Researcher: This site on a bacterial universal stress protein sets a tryptophan and a methionine among charged side chains, so a binder must reconcile greasy and polar surfaces.

The target is: MPVPMEIRTILVPVDGGPPSEAAVRYALSLAQEERTTLVFCHVQVPVPGYVLDEPLPTGMNVESPEALAWWSAHVLERAQARAAQLGLNARTCSVRANPVRGILDVARAQGVDLIIMGTHGRHGAARALLGSVTEEVLRRANVPVLILPPAAPPRSSGNVDAEDPGALA

The starting nanobody is: EVQLQASGGGLVQAGGSLRLSCAASRSNFRLFPMGWYRQAPGKQRELVASITLLGTTYYPDSVKGRFAISRDNAENTVYLQMNSLKPEDTAVYYCNTFDDLGRQFWGQGTQVTVSS

Structure prediction before any mutation:
């Protein structure tokens, strides 16, 4: 194990789906007030006929550039607001690019020390071990990449176990 | 339980204006978008406006340029300014938002009637 490195700037690509939510939660738990800056980024994919998953408002025309911009603002603003509630420094980046190129370009431009990602994007339920974006970012990044598994399902037990409400938020 | 209280509906002549408001009973809505939907008799509920936490808006073509959504995050309130109203805008208008578990919540509807 090398000596501890100082992590000052963390890139967290977000898309509003469950895998990126796990990455956001973990990043919020790692960040230190005054010492760490979080950079949340969303790569807008201009895809005709694209249908976005939750939490997009039902009935929004997902083919329009306005809907894509609205979605991007939504996911980034939510992440930034959660960081602000914890007193953390956060920036947002919204780019229109190929997802891999967008993530890597933001990482370089922001001088990040660490990338935190989920195993898959918002369409993830694929049988592959890693989504294609995550795999390619891992291969091409020049900084450490932390990859988070999907969040465990909620417990369905009737027991009165004490939960740690602050551990993940 | 989250509750949304919509108000401001009524009867108005074509070409007129109305301003709807909707206040949420809980402050944790600061992390979620808010929106307005409408449902005319015999028709499906449709989105008329949505606004993100920090003010990015979306409108379908049927109301773009005539309707304006805004929000006051300190009061957890969303507004819909409706201008140049047409009889086709007659519907029950509903506001909605999401809780921190991603569940949608709907307000009581307010009737908007536009006479020709």
């Amino acid at each position: 194990m090398p000596v501890p490195m100082e992590i000052r700037t963390i890139l967290v690509p977000v898309d509003g789906g469950p895998p990126s939510e796990a990455a956001v939660r973990y990043a919020l738990s790692l960040a230190q007030e005054e010492r760490t800056t979080l950079v949340f980024c969303h790569v807008q994919v201009p895809v005709p006929g694209y249908v976005l998953d939750e939490p997009l408002p039902t009935g929004m025309n997902v083919e329009s550039p306005e809907a894509l911009a609205w979605w991007s603002a939504h996911v980034l603003e939510r992440a930034q607001a959660r960081a602000a509630q914890l007193g953390l420094n956060a920036r947002t980046c919204s780019v229109r690019a190929n997802p891999v190129r967008g993530i890597l370009d933001v990482a370089r431009a922001q001088g990040v020390d660490l990338i935190i990602m989920g195993t898959h994007g918002r369409h993830g339920a694929a049988r592959a071990l890693l989504g294609s974006v995550t795999e390619e970012v891992l291969r091409r990044a020049n900084v450490p990449v932390l990859i988070l598994p999907p969040a465990a399902p909620p417990r369905s037990s009737g027991n009165v176990d004490a939960e740690d409400p602050g551990a993940l938020a | 339980e989250v509750q949304l209280q919509a108000s401001g509906g009524g009867l108005v002549q074509a070409g007129g204006s109305l301003r709807l408001s909707c206040a949420a009973s809980r402050s944790n809505f600061r992390l979620f978008p808010m929106g307005w939907y409408r449902q005319a008799p015999g028709k499906q509920r449709e989105l008329v406006a949505s606004i993100t936490l920090l003010g990015t808006t979306y409108y379908p073509d049927s109301v773009k340029g005539r309707f304006a959504i805004s929000r006051d995050n300190a009061e957890n309130t969303v507004y819909l300014q409706m201008n140049s109203l047409k009889p086709e805008d007659t519907a029950v208008y509903y506001c909605n938002t999401f809780d921190d578990l991603g569940r949608q919540f709907w307000g009581q509807g307010t009737q908007v009637t536009v006479s020709s």

Modeller: All structures and binding outcomes here are computed, not measured. Numbering is sequential along each chain, and substitutions are always in the binder. Initially, its CDR2 loop covers target Trp70 and Glu77, while CDR1 reaches along that helix to Gln85.

Researcher: Do glutamate in place of Phe32 and tyrosine in place of Ile51 impair binding?

Modeller: Yes, predicted binding is severely impaired. Phe32 in CDR1 rests against target Arg78, while Ile51 in CDR2 only grazes target Trp70. The candidate has no reliable pose, leaving the cause unclear.

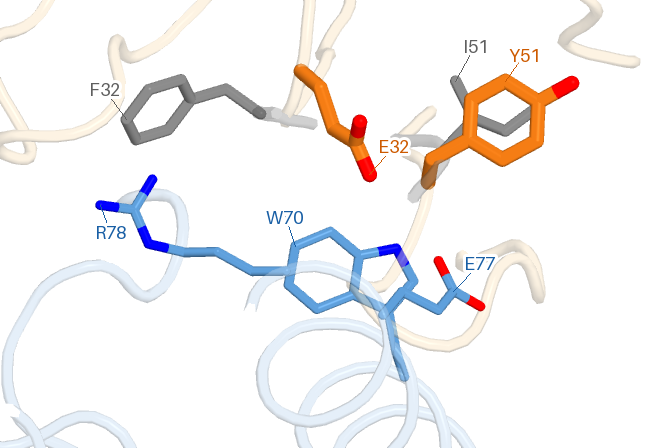
Glu32 and Tyr51 overlaid on the baseline pose near target Trp70, Glu77 and Arg78, with old side chains gray, new ones orange and target residues blue. These views use one predicted model apiece and draw its polar contacts as dashes; the text goes by what most predictions agree on, which may be fewer bonds.

Researcher: Is aspartate in place of Phe32, with isoleucine in place of Thr52, an improvement?

Modeller: No, a large predicted regression, with uncertain placement. Thr52 contacts target Trp70 and His74 and hydrogen-bonds to Glu77. Isoleucine lacks its hydroxyl, which may contribute.

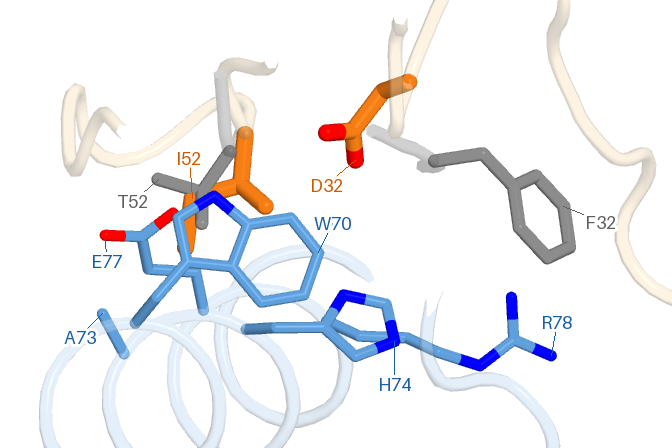
Ile52 and Asp32 overlaid near target Trp70, His74, Glu77 and Arg78.

Researcher: Would phenylalanine in place of Ser50 and tyrosine in place of Leu53 be an upgrade?

Modeller: No, a steep predicted downgrade. Ser50 lies against target Trp70, and Leu53's backbone bonds to target Glu77. Aromatic rings might crowd CDR2, though no dependable pose confirms this.

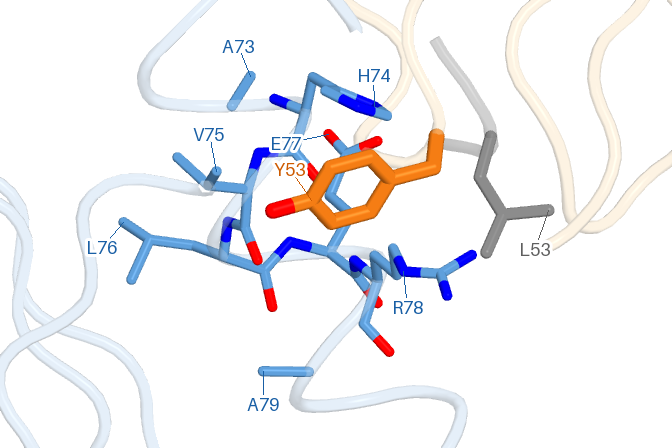
Tyr53 overlaid near target His74, Glu77 and Arg78.

Researcher: Sum up arginine in place of Leu54 with valine in place of Thr56.

Modeller: A predicted decline. Leu54 meets target Glu77 and Thr56 meets target Trp70, each through packing and a backbone hydrogen bond. Without a trustworthy new pose, the contacts cannot explain it.

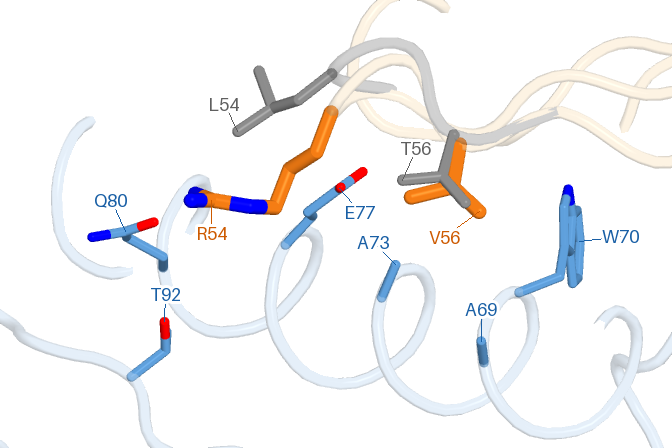
Val56 and Arg54 overlaid near target Trp70, Ala73 and Glu77.

Researcher: Characterise phenylalanine in place of both Leu31 and Ser50.

Modeller: Greatly impaired binding is predicted, with no settled pose. Leu31 ordinarily touches target Ala81 and Gln85. Phenylalanine at 50 again accompanies a loss, suggesting limited room beside target Trp70.

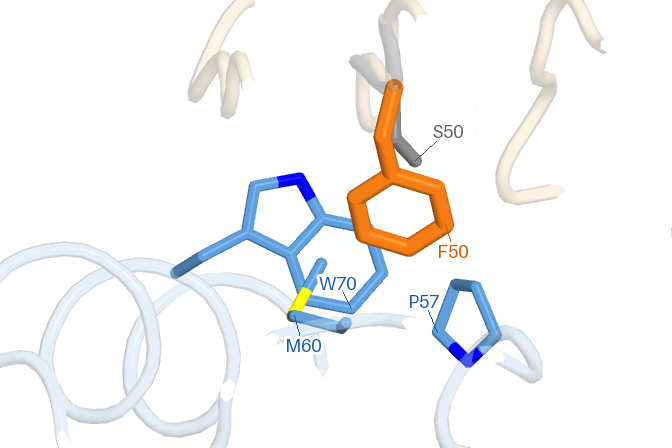
Phe50 overlaid near target Pro57, Met60 and Trp70.

Researcher: Do threonine in place of Asn28 and glutamate in place of Phe98 impair binding?

Modeller: No, predicted binding improves greatly, and this becomes the baseline. In CDR3, Phe98 merely brushes target Pro55, whereas Glu98 forms a salt bridge with target Arg78. Charge pairing plausibly helps, although the substitutions are not separated. Position 28 has no stable contact either way. Phe32 loses its packing, and framework Tyr37 its bond to target Thr58.

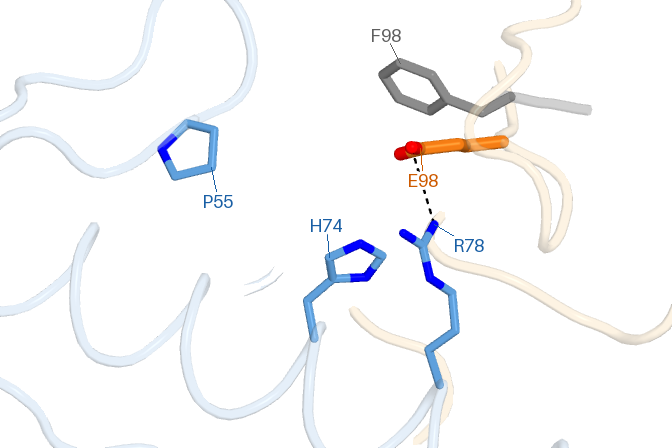
Glutamate in place of Phe98, with target Pro55, His74 and Arg78.

Researcher: Is valine in place of Leu53, with asparagine in place of Tyr58, an improvement?

Modeller: No, a major predicted regression, without a credible pose. Tyr58 in CDR2 spans target Met60, Glu66, Ala67 and Trp70 and bonds to Asn61's backbone. Asparagine probably cannot cover that surface.

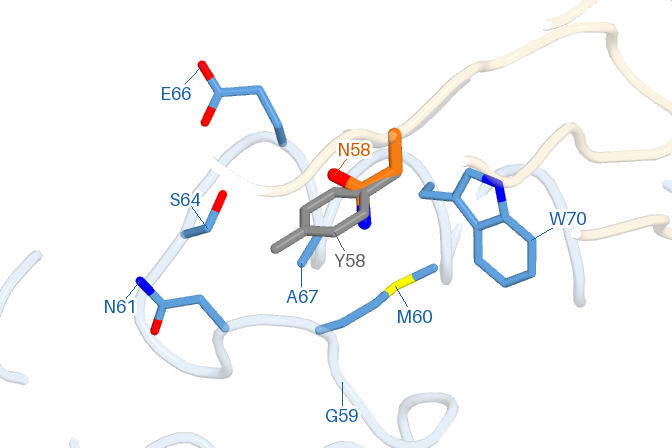
Asn58 overlaid near target Met60, Asn61 and Trp70.

Researcher: Would valine in place of Pro33 and isoleucine in place of Tyr58 be an upgrade?

Modeller: No, a large predicted downgrade. Val33 retains contact with target Trp70 and His74. Ile58 keeps tyrosine's packing partners but loses the bond to target Asn61, suggesting that hydrophobic contact alone is insufficient.

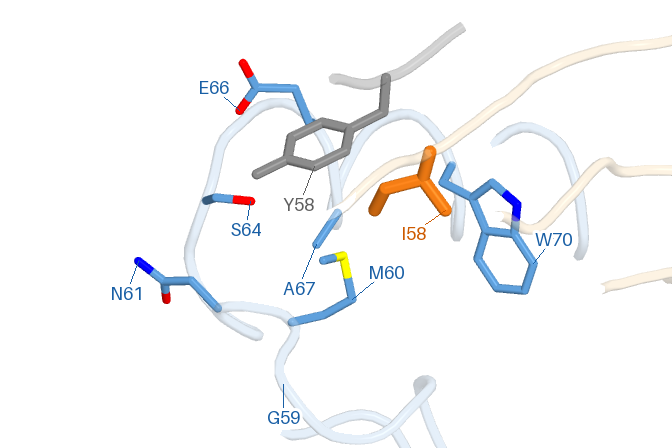
Isoleucine in place of Tyr58, with target Met60, Asn61 and Trp70.

Researcher: Sum up leucine in place of Phe32 with asparagine in place of Leu54.

Modeller: A predicted improvement, and both join the baseline. Leu32 gains packing against target Arg78 and Ala81. Asn54 keeps leucine's contacts with target Glu77, and its amide adds a hydrogen bond. Either could help, as could Ser50's new bond to target Trp70, although Thr56 loses its own.

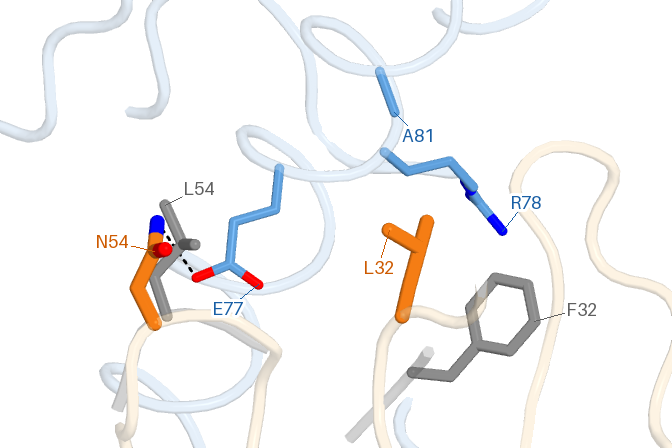
The Asn54 and Leu32 substitutions, with target Glu77, Arg78 and Ala81.

Researcher: Characterise glycine in place of Ser50 with methionine in place of Tyr58.

Modeller: Predicted binding is badly impaired. The binder shifts, Gly50 almost loses target Trp70, and Met58 gives up target Glu66 and Asn61. Removing two hydrogen-bonding hydroxyls is a likely cost.

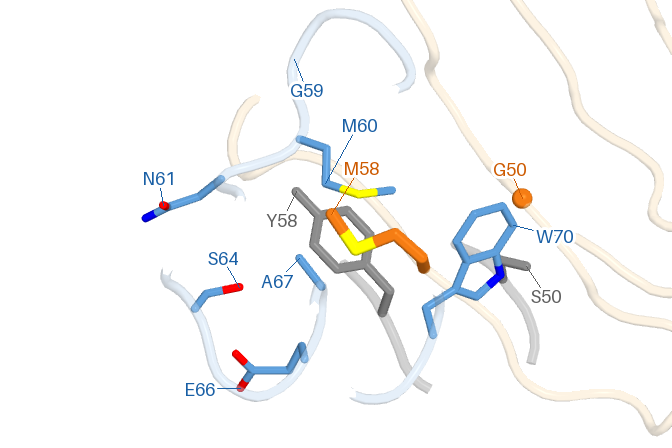
The Met58 and Gly50 substitutions, with target Met60, Asn61 and Trp70.

Researcher: Do alanine in place of Ser50 and serine in place of Gly102 impair binding?

Modeller: No, predicted binding is left intact, and the baseline stays. In a shifted pose, Ala50 touches target Trp70 without hydrogen-bonding, while Ser102 in CDR3 gains a bond to target Arg78, perhaps compensating.

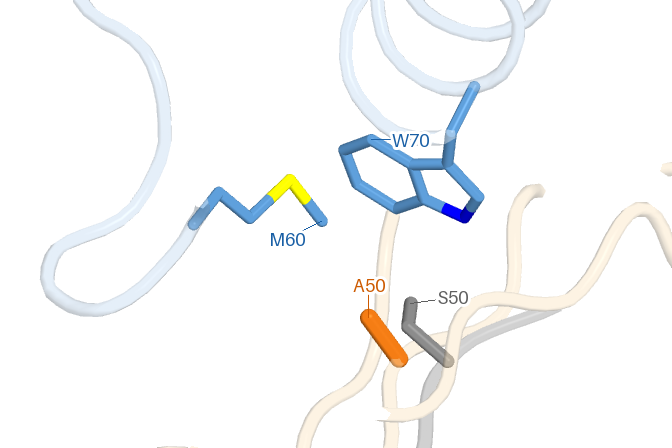
Alanine in place of Ser50, with target Met60 and Trp70.

Researcher: Is tryptophan in place of Leu32, with serine in place of Leu53, an improvement?

Modeller: No, a predicted regression. Trp32 loses leucine's hold on target Arg78 and Ala81, possibly through excess bulk. The pose moves, and although Ser53 adds a bond to target Glu77, Asn54 loses one.

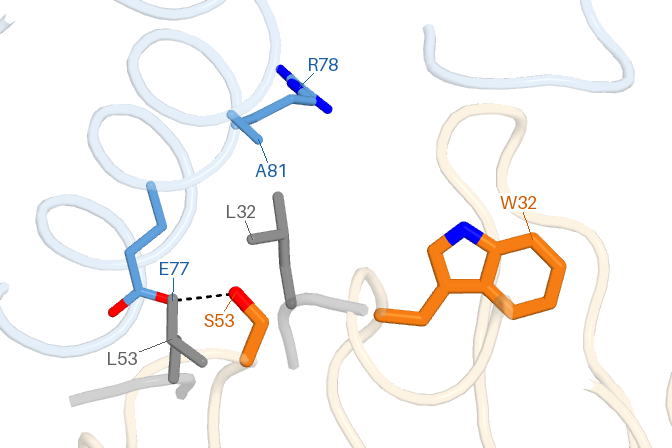
The Ser53 and Trp32 substitutions, with target Glu77, Arg78 and Ala81.

Researcher: Would leucine in place of Arg30 and serine in place of Thr57 be an upgrade?

Modeller: No, the prediction is more of a wash, so neither is kept. Leu30 turns a glancing contact into packing against target Ala81 and Gln85, but Leu32 loses that alanine, perhaps an even trade. Position 57 still only skims target Trp70.

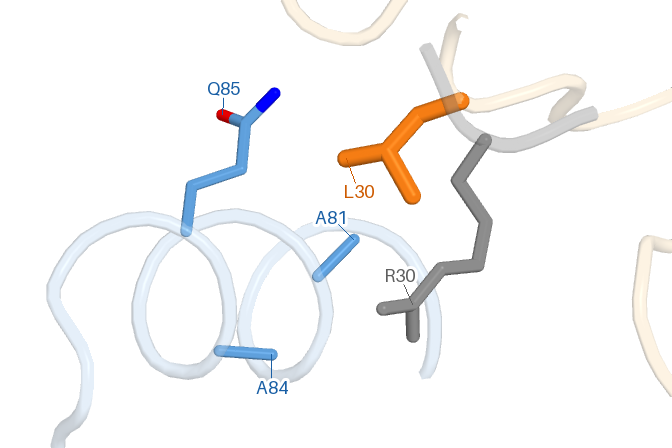
Leucine in place of Arg30, with target Ala81, Ala84 and Gln85.

Researcher: Sum up glycine in place of Asp99 with serine in place of Asp100.

Modeller: A predicted decline. Position 99 still grazes target Arg78. As the binder shifts, position 100 trades packing against target Arg82 for a backbone bond to target Arg78. Removing two negative charges near arginines may weaken attraction.

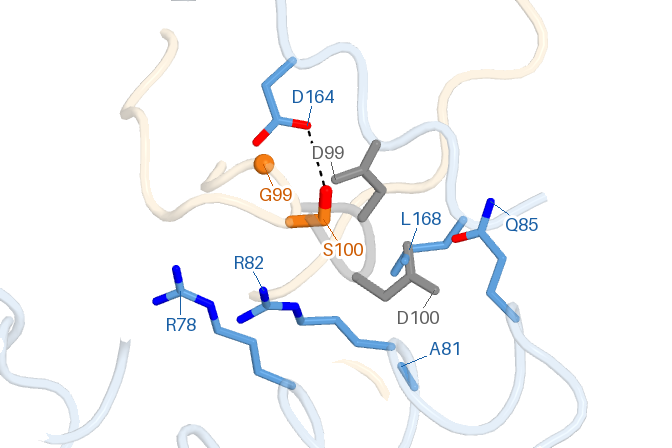
The Ser100 and Gly99 substitutions, with target Arg78 and Arg82.

Researcher: Characterise valine in place of Arg30 with leucine in place of Ile51.

Modeller: Impaired binding is predicted. Neither position makes much contact before or after, so the effect looks indirect: the pose changes, Leu32 leaves target Arg78 and Ala81, and Pro33 leaves target Trp70.

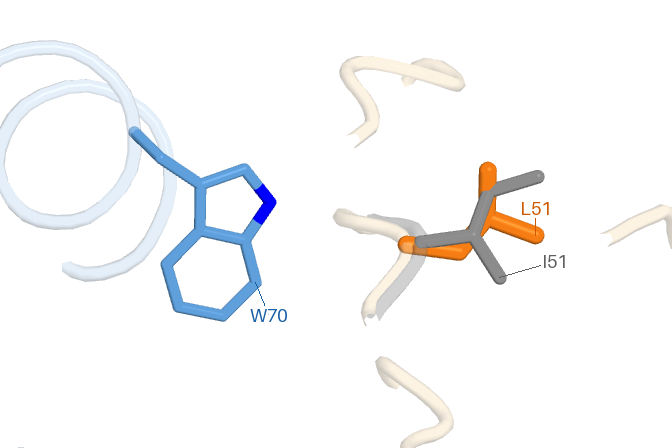
Leucine in place of Ile51 near target Trp70, with the old binder overlaid on the new pose.

Researcher: Do valine in place of Thr56 and glutamate in place of Asp100 impair binding?

Modeller: No, they improve predicted binding, and both are kept. Val56 retains target Trp70 and Ala73, which may suit its nonpolar side chain, but drops Ala69. Glu100 keeps the negative charge and moves from target Arg82 to Ala81, which binder Leu32 releases. Neither substitution earns sole credit.

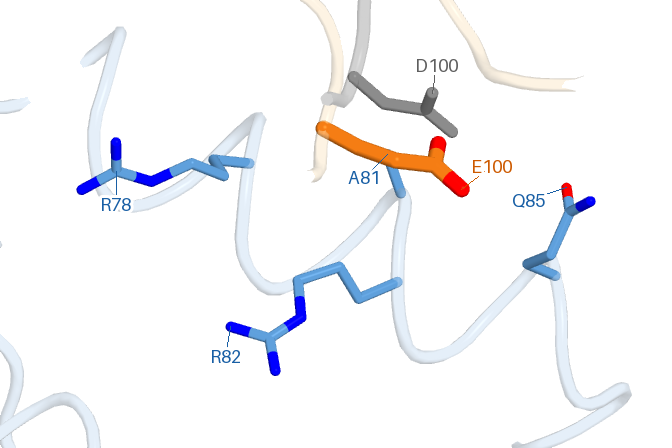
Glutamate in place of Asp100, with target Arg78, Ala81 and Arg82.

Researcher: Which design is best overall?

Modeller: This last candidate, carrying Thr28, Leu32, Asn54, Val56, Glu98 and Glu100. Its interface is confidently modelled, and its predicted binding is far better than at the start.

Its sequence is: EVQLQASGGGLVQAGGSLRLSCAASRSTFRLLPMGWYRQAPGKQRELVASITLNGVTYYPDSVKGRFAISRDNAENTVYLQMNSLKPEDTAVYYCNTEDELGRQFWGQGTQVTVSS

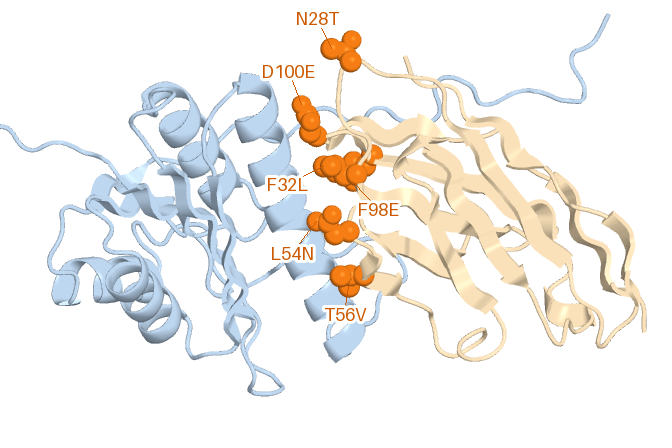
The final complex, target pale blue and binder pale orange, with substituted side chains as orange spheres.

Researcher: What does this target want from a binder?

Modeller: The predictions favor surrounding target Trp70 with Pro33, Val56, a small serine or alanine at 50, and Tyr58, which also bonds to the target's loop backbone. Target Glu77 suits hydrogen-bond donors: Thr52, Asn54 and the backbone at 53 and 54. Target Arg78 suits Leu32 packing and an acidic CDR3 featuring Glu98, while framework Lys64 pairs with target Glu66.

Because the substitutions come in pairs, individual preferences remain inferences. Still, the predictions discourage replacing Tyr58 or Thr52, putting phenylalanine at 50, placing acids or tryptophan at 32, and stripping negative charge from CDR3.